# Designing a minibinder for prefoldin subunit 4

The target is prefoldin subunit 4 from Zoopagomycota.

Target sequence: MNANEDADIQVTWEDQNNINSFSKLNVKFEDLQETFAAKKLELEYLDDLAMELELADEDEPISYKVGDVFMLVSLEEAQERIQAEKDRLEEVIQGMRGDLQTMEDTLAALKKVLYAKFKSAINLEKD

Starting binder: QSSSRYKGPPGYFEVPVENPDARAFMRVTSEGDILVVIIAKNLEAEREAEKAAERAIEEVRRQ

Predicted complex (target, then binder):
């Protein structure tokens, strides 16, 4: 009887490197996903705040904490500050989205190589 | 209730203010930065909201 597929499988240095790379990148990917979700939630809250400001009257006091003090600001200034925060956060989120896509592509490539060699002997799926 | 204003990781909280004429919004980033904006119908309510926000900030900083 010739060797079967399981009897011929050996873990090489390259295989160990791929497994290690997958494990390390997957942890970083999961960590970045959590940060990304938190930043998206922050953006949603800034959108809600911007809507609250749209309902405010120009005569109503609005204050903004700068350092350790509250400063009264105009409605226009408050709207400008919140929009600037939204713009900055959107740029951060855009960068994270790009990074997550790159990590996902790399993880998929590593999965393909490892599954091609090890088939059911390895489980790389996240539950 | 007010339990949501002291969540652990970064978030955006509406701080409870007794005076119904003011609302205070607080955001805590993962870097520890705290943004507070107060929208009020009058200056008295705004000042009360400042006090509520300062108490909330102290609570966050104890964590």
């Amino acid at each position: 009887m010739n060797a079967n597929e399981d009897a011929d499988i050996q873990v090489t240095w390259e295989d160990q490197n791929n497994i290690n790379s997958f494990s390390k990148l997957n942890v970083k990917f999961e960590d970045l996903q959590e940060t990304f979700a938190a930043k998206k939630l922050e953006l949603e809250y800034l959108d809600d705040l911007a809507m609250e400001l749209e309902l405010a009257d120009e005569d109503e006091p609005i204050s903004y904490k700068v350092g350790d003090v509250f400063m009264l600001v105009s409605l226009e200034e408050a709207q400008e500050r919140i929009q600037a925060e939204k713009d900055r956060l959107e740029e951060v989120i855009q960068g994270m989205r790009g990074d997550l896509q790159t990590m996902e592509d790399t993880l998929a490539a590593l999965k393909k190589v490892l599954y091609a060699k090890f088939k059911s002997a390895i489980n790389l799926e996240k539950d | 209730q007010s339990s949501s204003r002291y969540k652990g990781p970064p978030g955006y909280f509406e701080v409870p203010v007794e005076n119904p004429d003011a609302r205070a919004f607080m955001r805590v980033t993962s870097e520890g930065d705290i943004l507070v904006v107060i929208i009020a119908k009058n200056l008295e309510a705004e000042r009360e909201a400042e006090k509520a926000a300062e108490r909330a900030i102290e609570e966050v900083r104890r964590q």

All structures and outcomes here are computed, and none has been checked by experiment.

## The binder's helix and sheet

Problem: Binder helix residue E46 hydrogen-bonds to target S63 and packs against S63 and L72. How does E46->L compare with the starting design?

Solution: Predicted affinity is higher, making this the best design so far. Leucine lies against target P61, I62 and S63, while binder E50 takes over the hydrogen bond to S63. Binder I39 loses contact with target E52. A nonpolar side chain probably suits this largely nonpolar patch better than a charge.

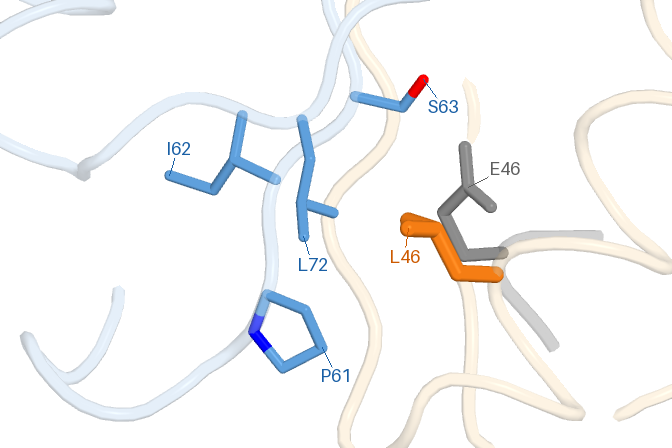
E46->L beside target P61, I62, S63 and L72, with the old side chain gray, the new one orange and target residues blue. Throughout, dashed lines are the polar contacts of just the one model drawn; the description keeps to bonds found in a majority of the models.

Problem: Binder R23, on strand 2, forms a salt bridge with target E52. I38, on strand 3, makes a backbone hydrogen bond to target S63 and, like helix residue E54, touches target F70. What follows from R23->Y, I38->Y and E54->K?

Solution: The mutant ranks far worse, with no reliable binding pose. Tyrosine cannot form the salt bridge, a plausible cause, though the other mutations may contribute.

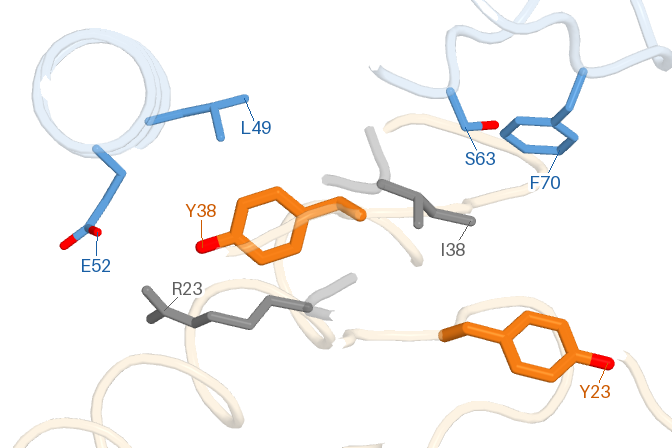
I38->Y and R23->Y with target L49, E52, S63 and F70.

Problem: Binder Y12, on strand 1, rests on target Y45, and V37, on strand 3, on target L49 and Y64. How does Y12->W fare with R23->Y and V37->Y?

Solution: The predicted loss is large, and the binder's placement becomes uncertain. The salt bridge to target E52 is again removed, and tyrosine may be too bulky for position 37, but these effects cannot be separated.

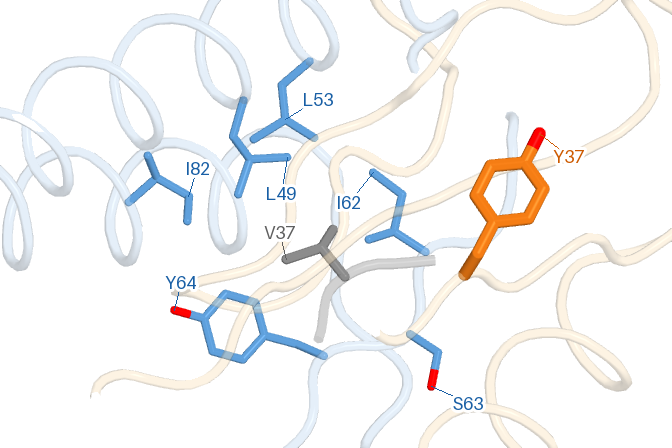
V37->Y overlaid on the earlier pose, near target L49, L53, I62 and Y64.

Problem: What does V37->S do alone, at the binder's contact with target L49 and Y64?

Solution: It underperforms badly in silico and yields no trustworthy complex. Serine is small and polar, so it likely leaves these hydrophobic residues poorly covered. It also favors a strand less than valine does.

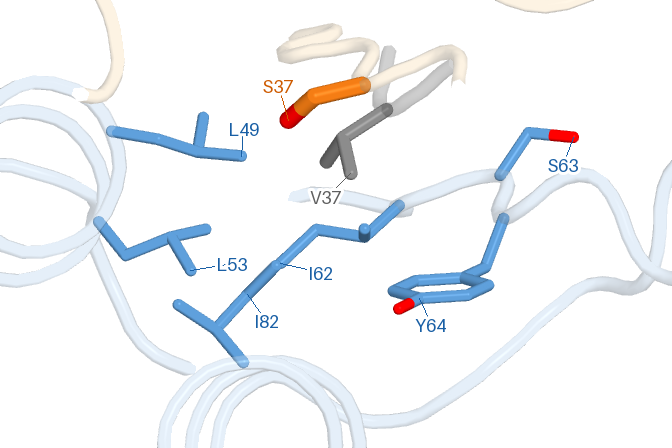
V37->S overlaid on the earlier pose, near target L49, I62 and Y64.

Problem: Binder Y12, R23 and I38 meet target Y45, E52 and F70, respectively. What happens with Y12->W, R23->H and I38->H?

Solution: Predicted affinity is far lower, and no dependable pose emerges. Histidine is short and mostly neutral, so it probably replaces neither arginine's charge nor isoleucine's hydrophobic surface well. No single mutation can be blamed.

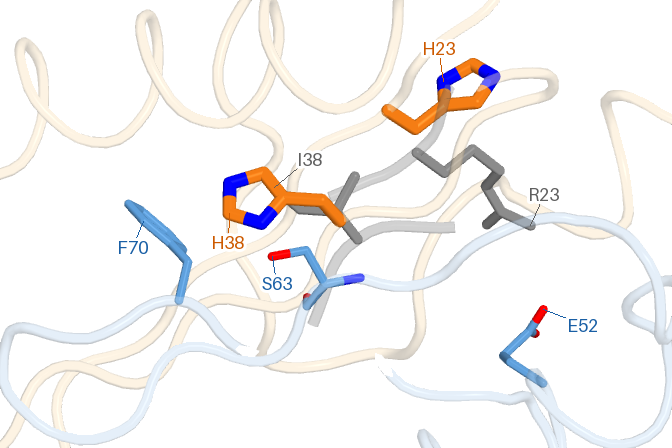
I38->H and R23->H with target E52, S63 and F70.

Problem: Binder V37 sits against target L49 and Y64. What is the effect of V37->R?

Solution: It is computed to be highly unfavorable, with no convincing docked arrangement. Arginine would push a long, charged group into a hydrophobic site. Together with the serine result, this suggests a need for a compact nonpolar residue.

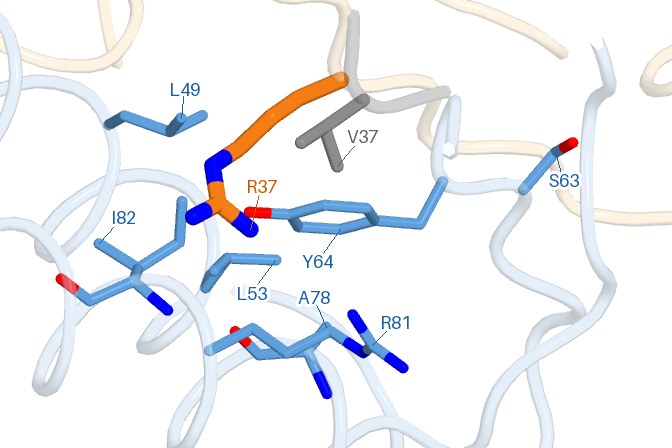
V37->R overlaid on the earlier pose, near target L49, Y64, R81 and I82.

## Strand 3 and its neighbors

Problem: Binder R27, on strand 2, forms a salt bridge with target E42. On strand 3, L35 packs against target Y64, I82 and E85, and I38 against F70. How do R27->Q, L35->A and I38->M fare?

Solution: The mutant ranks far worse. Glutamine hydrogen-bonds to the backbone of target E42 and touches Y45, while methionine keeps the backbone bond to target S63 and packs on S63 and F70. Alanine makes no lasting contact, and binder V36 loses target F70. Thinner hydrophobic packing may explain the drop, although the lost salt bridge could also matter.

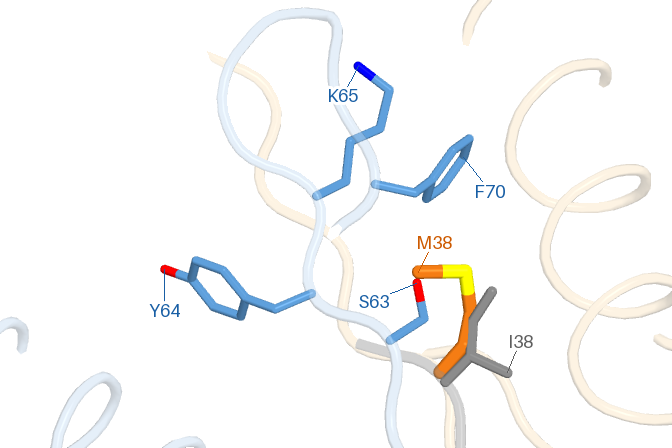
I38->M with target S63, Y64, K65 and F70.

Problem: Binder I38, E50 and E54 all touch target F70. I38 also bonds to the backbone of target S63, and E50 hydrogen-bonds to that serine too. What comes of I38->P, E50->N and E54->H?

Solution: A large predicted loss follows, and the pose is unresolved. Proline lacks a backbone NH and distorts strands, so it may disrupt pairing with the target's strand. The helix mutations are not tested separately.

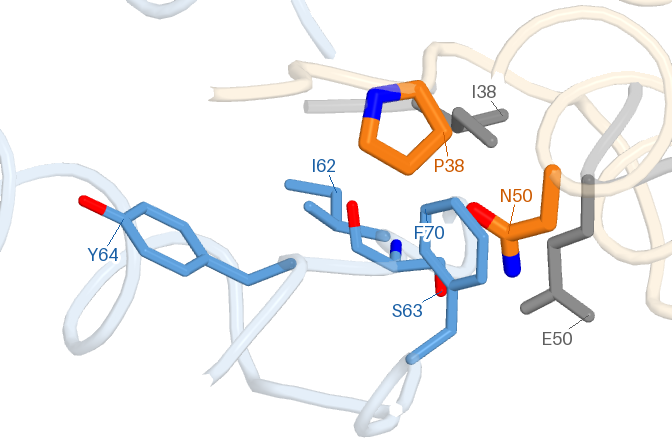
I38->P and E50->N overlaid on the earlier pose, near target S63, Y64 and F70.

Problem: Binder R23 pairs with target E52, I38 touches target F70, and L46 covers target P61, I62 and S63. How do R23->Q, I38->E and L46->W compare?

Solution: Predicted affinity falls sharply, and the complex cannot be modelled with confidence. The lost salt bridge, a charge beside target F70 and crowding by tryptophan are all possible causes.

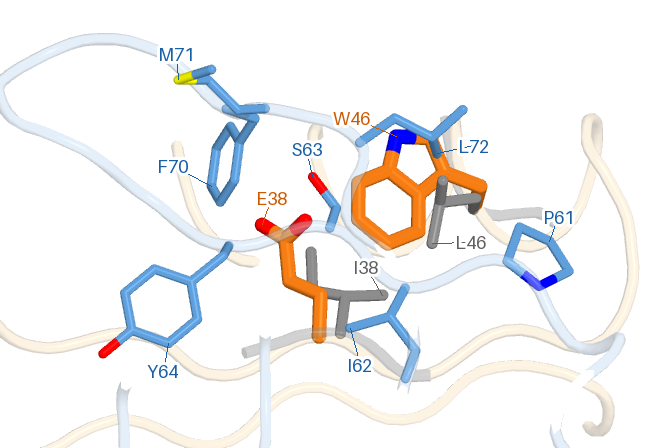
L46->W and I38->E overlaid on the earlier pose, near target P61, S63, F70 and L72.

Problem: What does R23->Q do alone, where the binder's arginine pairs with target E52?

Solution: The mutant ranks far worse and has no reliable pose. Glutamine can hydrogen-bond but is uncharged and shorter, so the salt bridge appears important. Its removal could by itself account for the earlier losses involving R23.

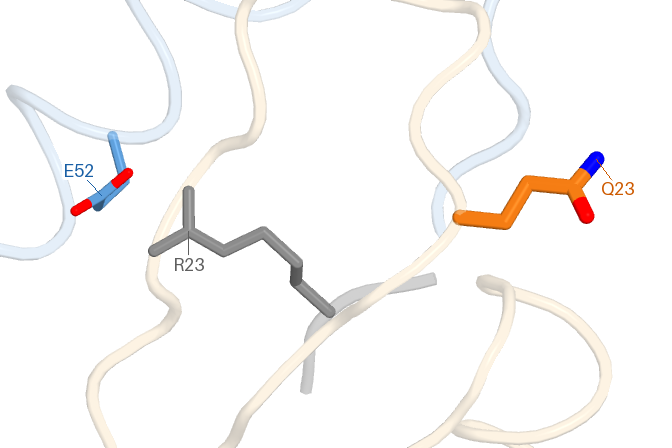
R23->Q overlaid on the earlier pose, near target E52.

Problem: Binder V37 touches target L49 and Y64, I38 touches target F70, and helix residue L43 only grazes target P61 and L72. What follows from V37->A, I38->K and L43->T?

Solution: The combination is computed to be strongly unfavorable, leaving the binding mode uncertain. Each mutation reduces hydrophobic character. Alanine may underfill the sensitive position 37, though its share is unknown.

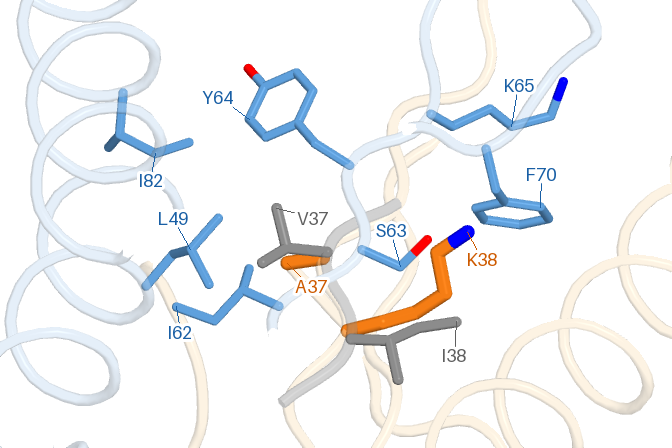
I38->K and V37->A overlaid on the earlier pose, near target L49, Y64, K65 and F70.

## The helix, strand 2 and the interface rim

Problem: Binder L46 lies against target P61, I62 and S63. How does L46->K fare?

Solution: It underperforms by a wide margin in silico. Lysine touches target S63 and L72, much as glutamate did, and gives up P61 and I62. Binder I38 gains packing on target S63, and binder R61 no longer sits near the like-charged target K65, but neither compensates. This site seems to prefer leucine to either charge.

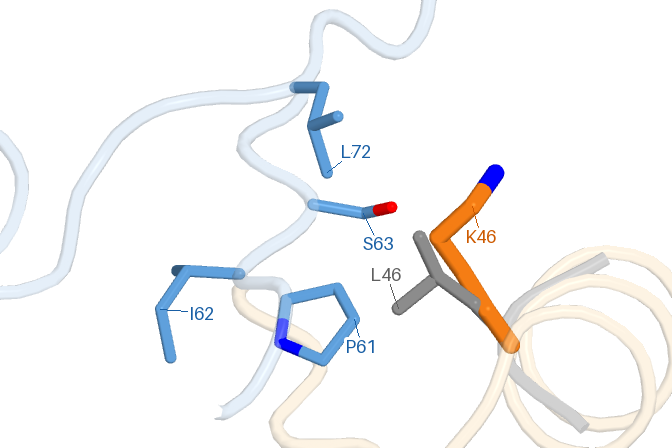
L46->K with target P61, I62, S63 and L72.

Problem: Binder T29, on strand 2, packs against target E42. What does T29->K do?

Solution: Predicted affinity is much lower, with no credible pose. Lysine might have been expected to pair with the glutamate, and the contacts do not explain the result.

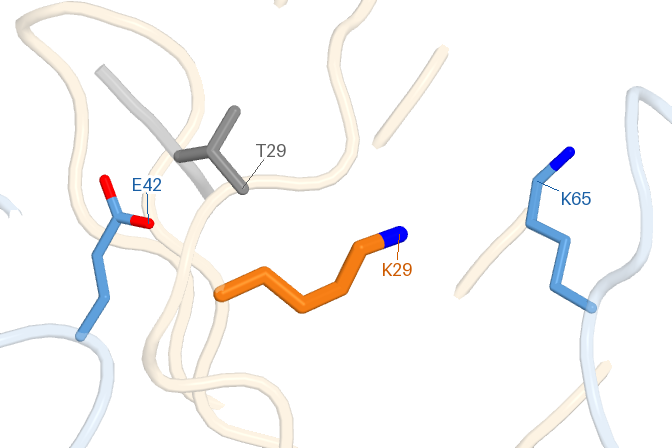
T29->K overlaid on the earlier pose, near target E42 and K65.

Problem: Binder R27 forms a salt bridge with target E42, while helix residues E44 and V60 have no stable target contact. What happens with R27->L, E44->K and V60->I?

Solution: The mutant outperforms in silico and becomes the best design so far, carrying these mutations along with E46->L. Leucine 27 packs against target Y45 and L46, while binder K44 and I60 still make no lasting contact. Binder P10 gains target L41 and Y45, Y12 gains target D48, and binder R61 is no longer close to target K65. Broader hydrophobic coverage of the target helix is a likely reason, but R27->L is not tested alone.

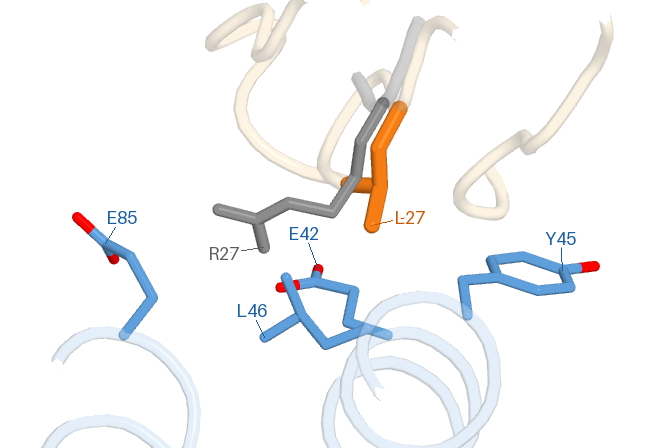
R27->L with target E42, Y45, L46 and E85.

Problem: Binder R23 pairs with target E52, while I38 and A40 make backbone hydrogen bonds to target S63 and P61. How do R23->M, I38->K and A40->I fare?

Solution: The predicted loss is large, and the binder finds no well-defined position. Methionine cannot keep the salt bridge, which may be explanation enough. The effects of the strand 3 mutations remain unknown.

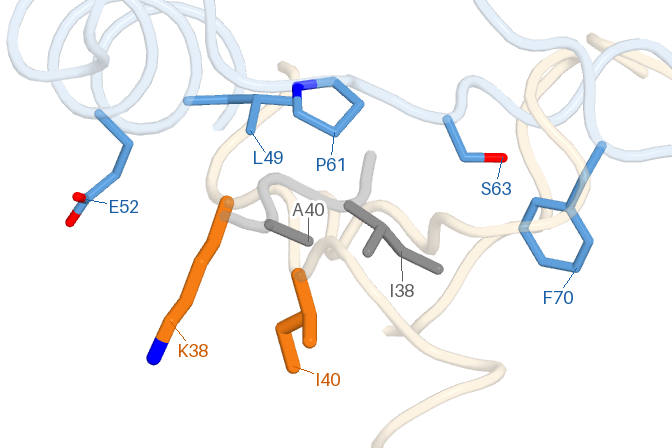
I38->K and A40->I overlaid on the earlier pose, near target P61, S63 and F70.

Problem: Binder L35 now packs against target Y64. What is the effect of L35->F?

Solution: Predicted affinity is about unchanged, and the mutation is not kept. Phenylalanine touches target E85 instead of Y64, and binder R61 again approaches target K65. The position seems to tolerate a larger hydrophobic residue without benefiting.

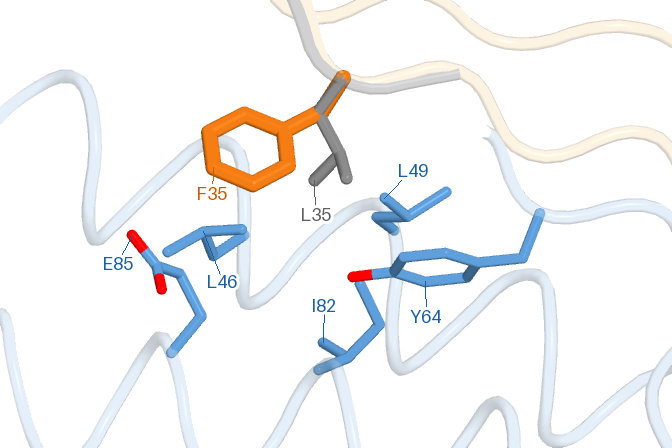
L35->F with target L49, Y64, I82 and E85.

Problem: Binder L27 covers target Y45 and L46, and loop residue E31 forms a salt bridge with target K39. V36 bonds to the backbone of target K65 and packs on K65 and F70. What follows from L27->S, E31->R and V36->N?

Solution: The mutant ranks worse. Serine only brushes target Y45 and arginine has no stable partner, whereas asparagine keeps valine's contacts and binder L35 gains target L49. Lost packing at 27 and the lost salt bridge at 31 are both plausible causes.

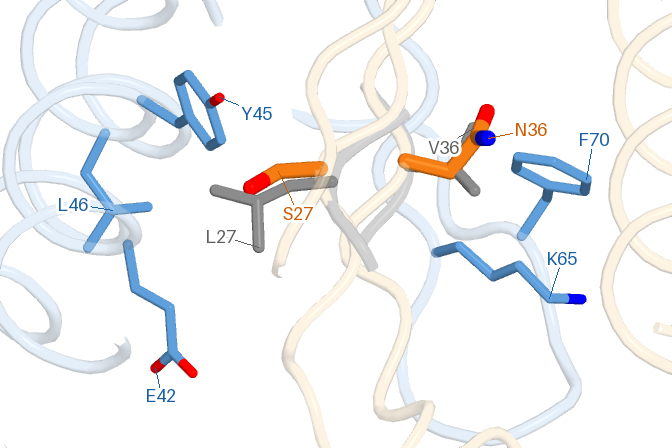
V36->N and L27->S with target Y45, L46, K65 and F70.

## What the target wants from a binder

The best design overall carries R27->L, E44->K, E46->L and V60->I. It ranks far better than the start, and its interface is predicted with confidence.

Final binder: QSSSRYKGPPGYFEVPVENPDARAFMLVTSEGDILVVIIAKNLKALREAEKAAERAIEEIRRQ

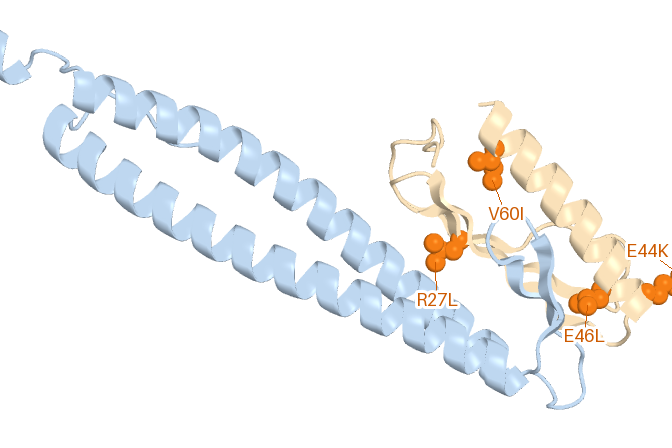
The final complex, with the target pale blue, the binder pale orange and side chains that differ from the start as orange spheres.

The predictions favor a binder strand whose residues 36, 38 and 40 make backbone hydrogen bonds to target K65, S63 and P61. Single mutations give the clearest side-chain preferences: compact, nonpolar V37 against target L49 and Y64, nonpolar L46 against target P61 to S63, and positively charged R23 opposite target E52.

With less direct evidence, they favor hydrophobic L27 over target Y45 and L46, a sizeable nonpolar residue at 35, I38 against target F70, and acidic E31 beside target K39. They disfavor polar or charged residues at binder position 37, a charge at 46, neutral replacements for R23, lysine at 29 and probably proline in the pairing strand.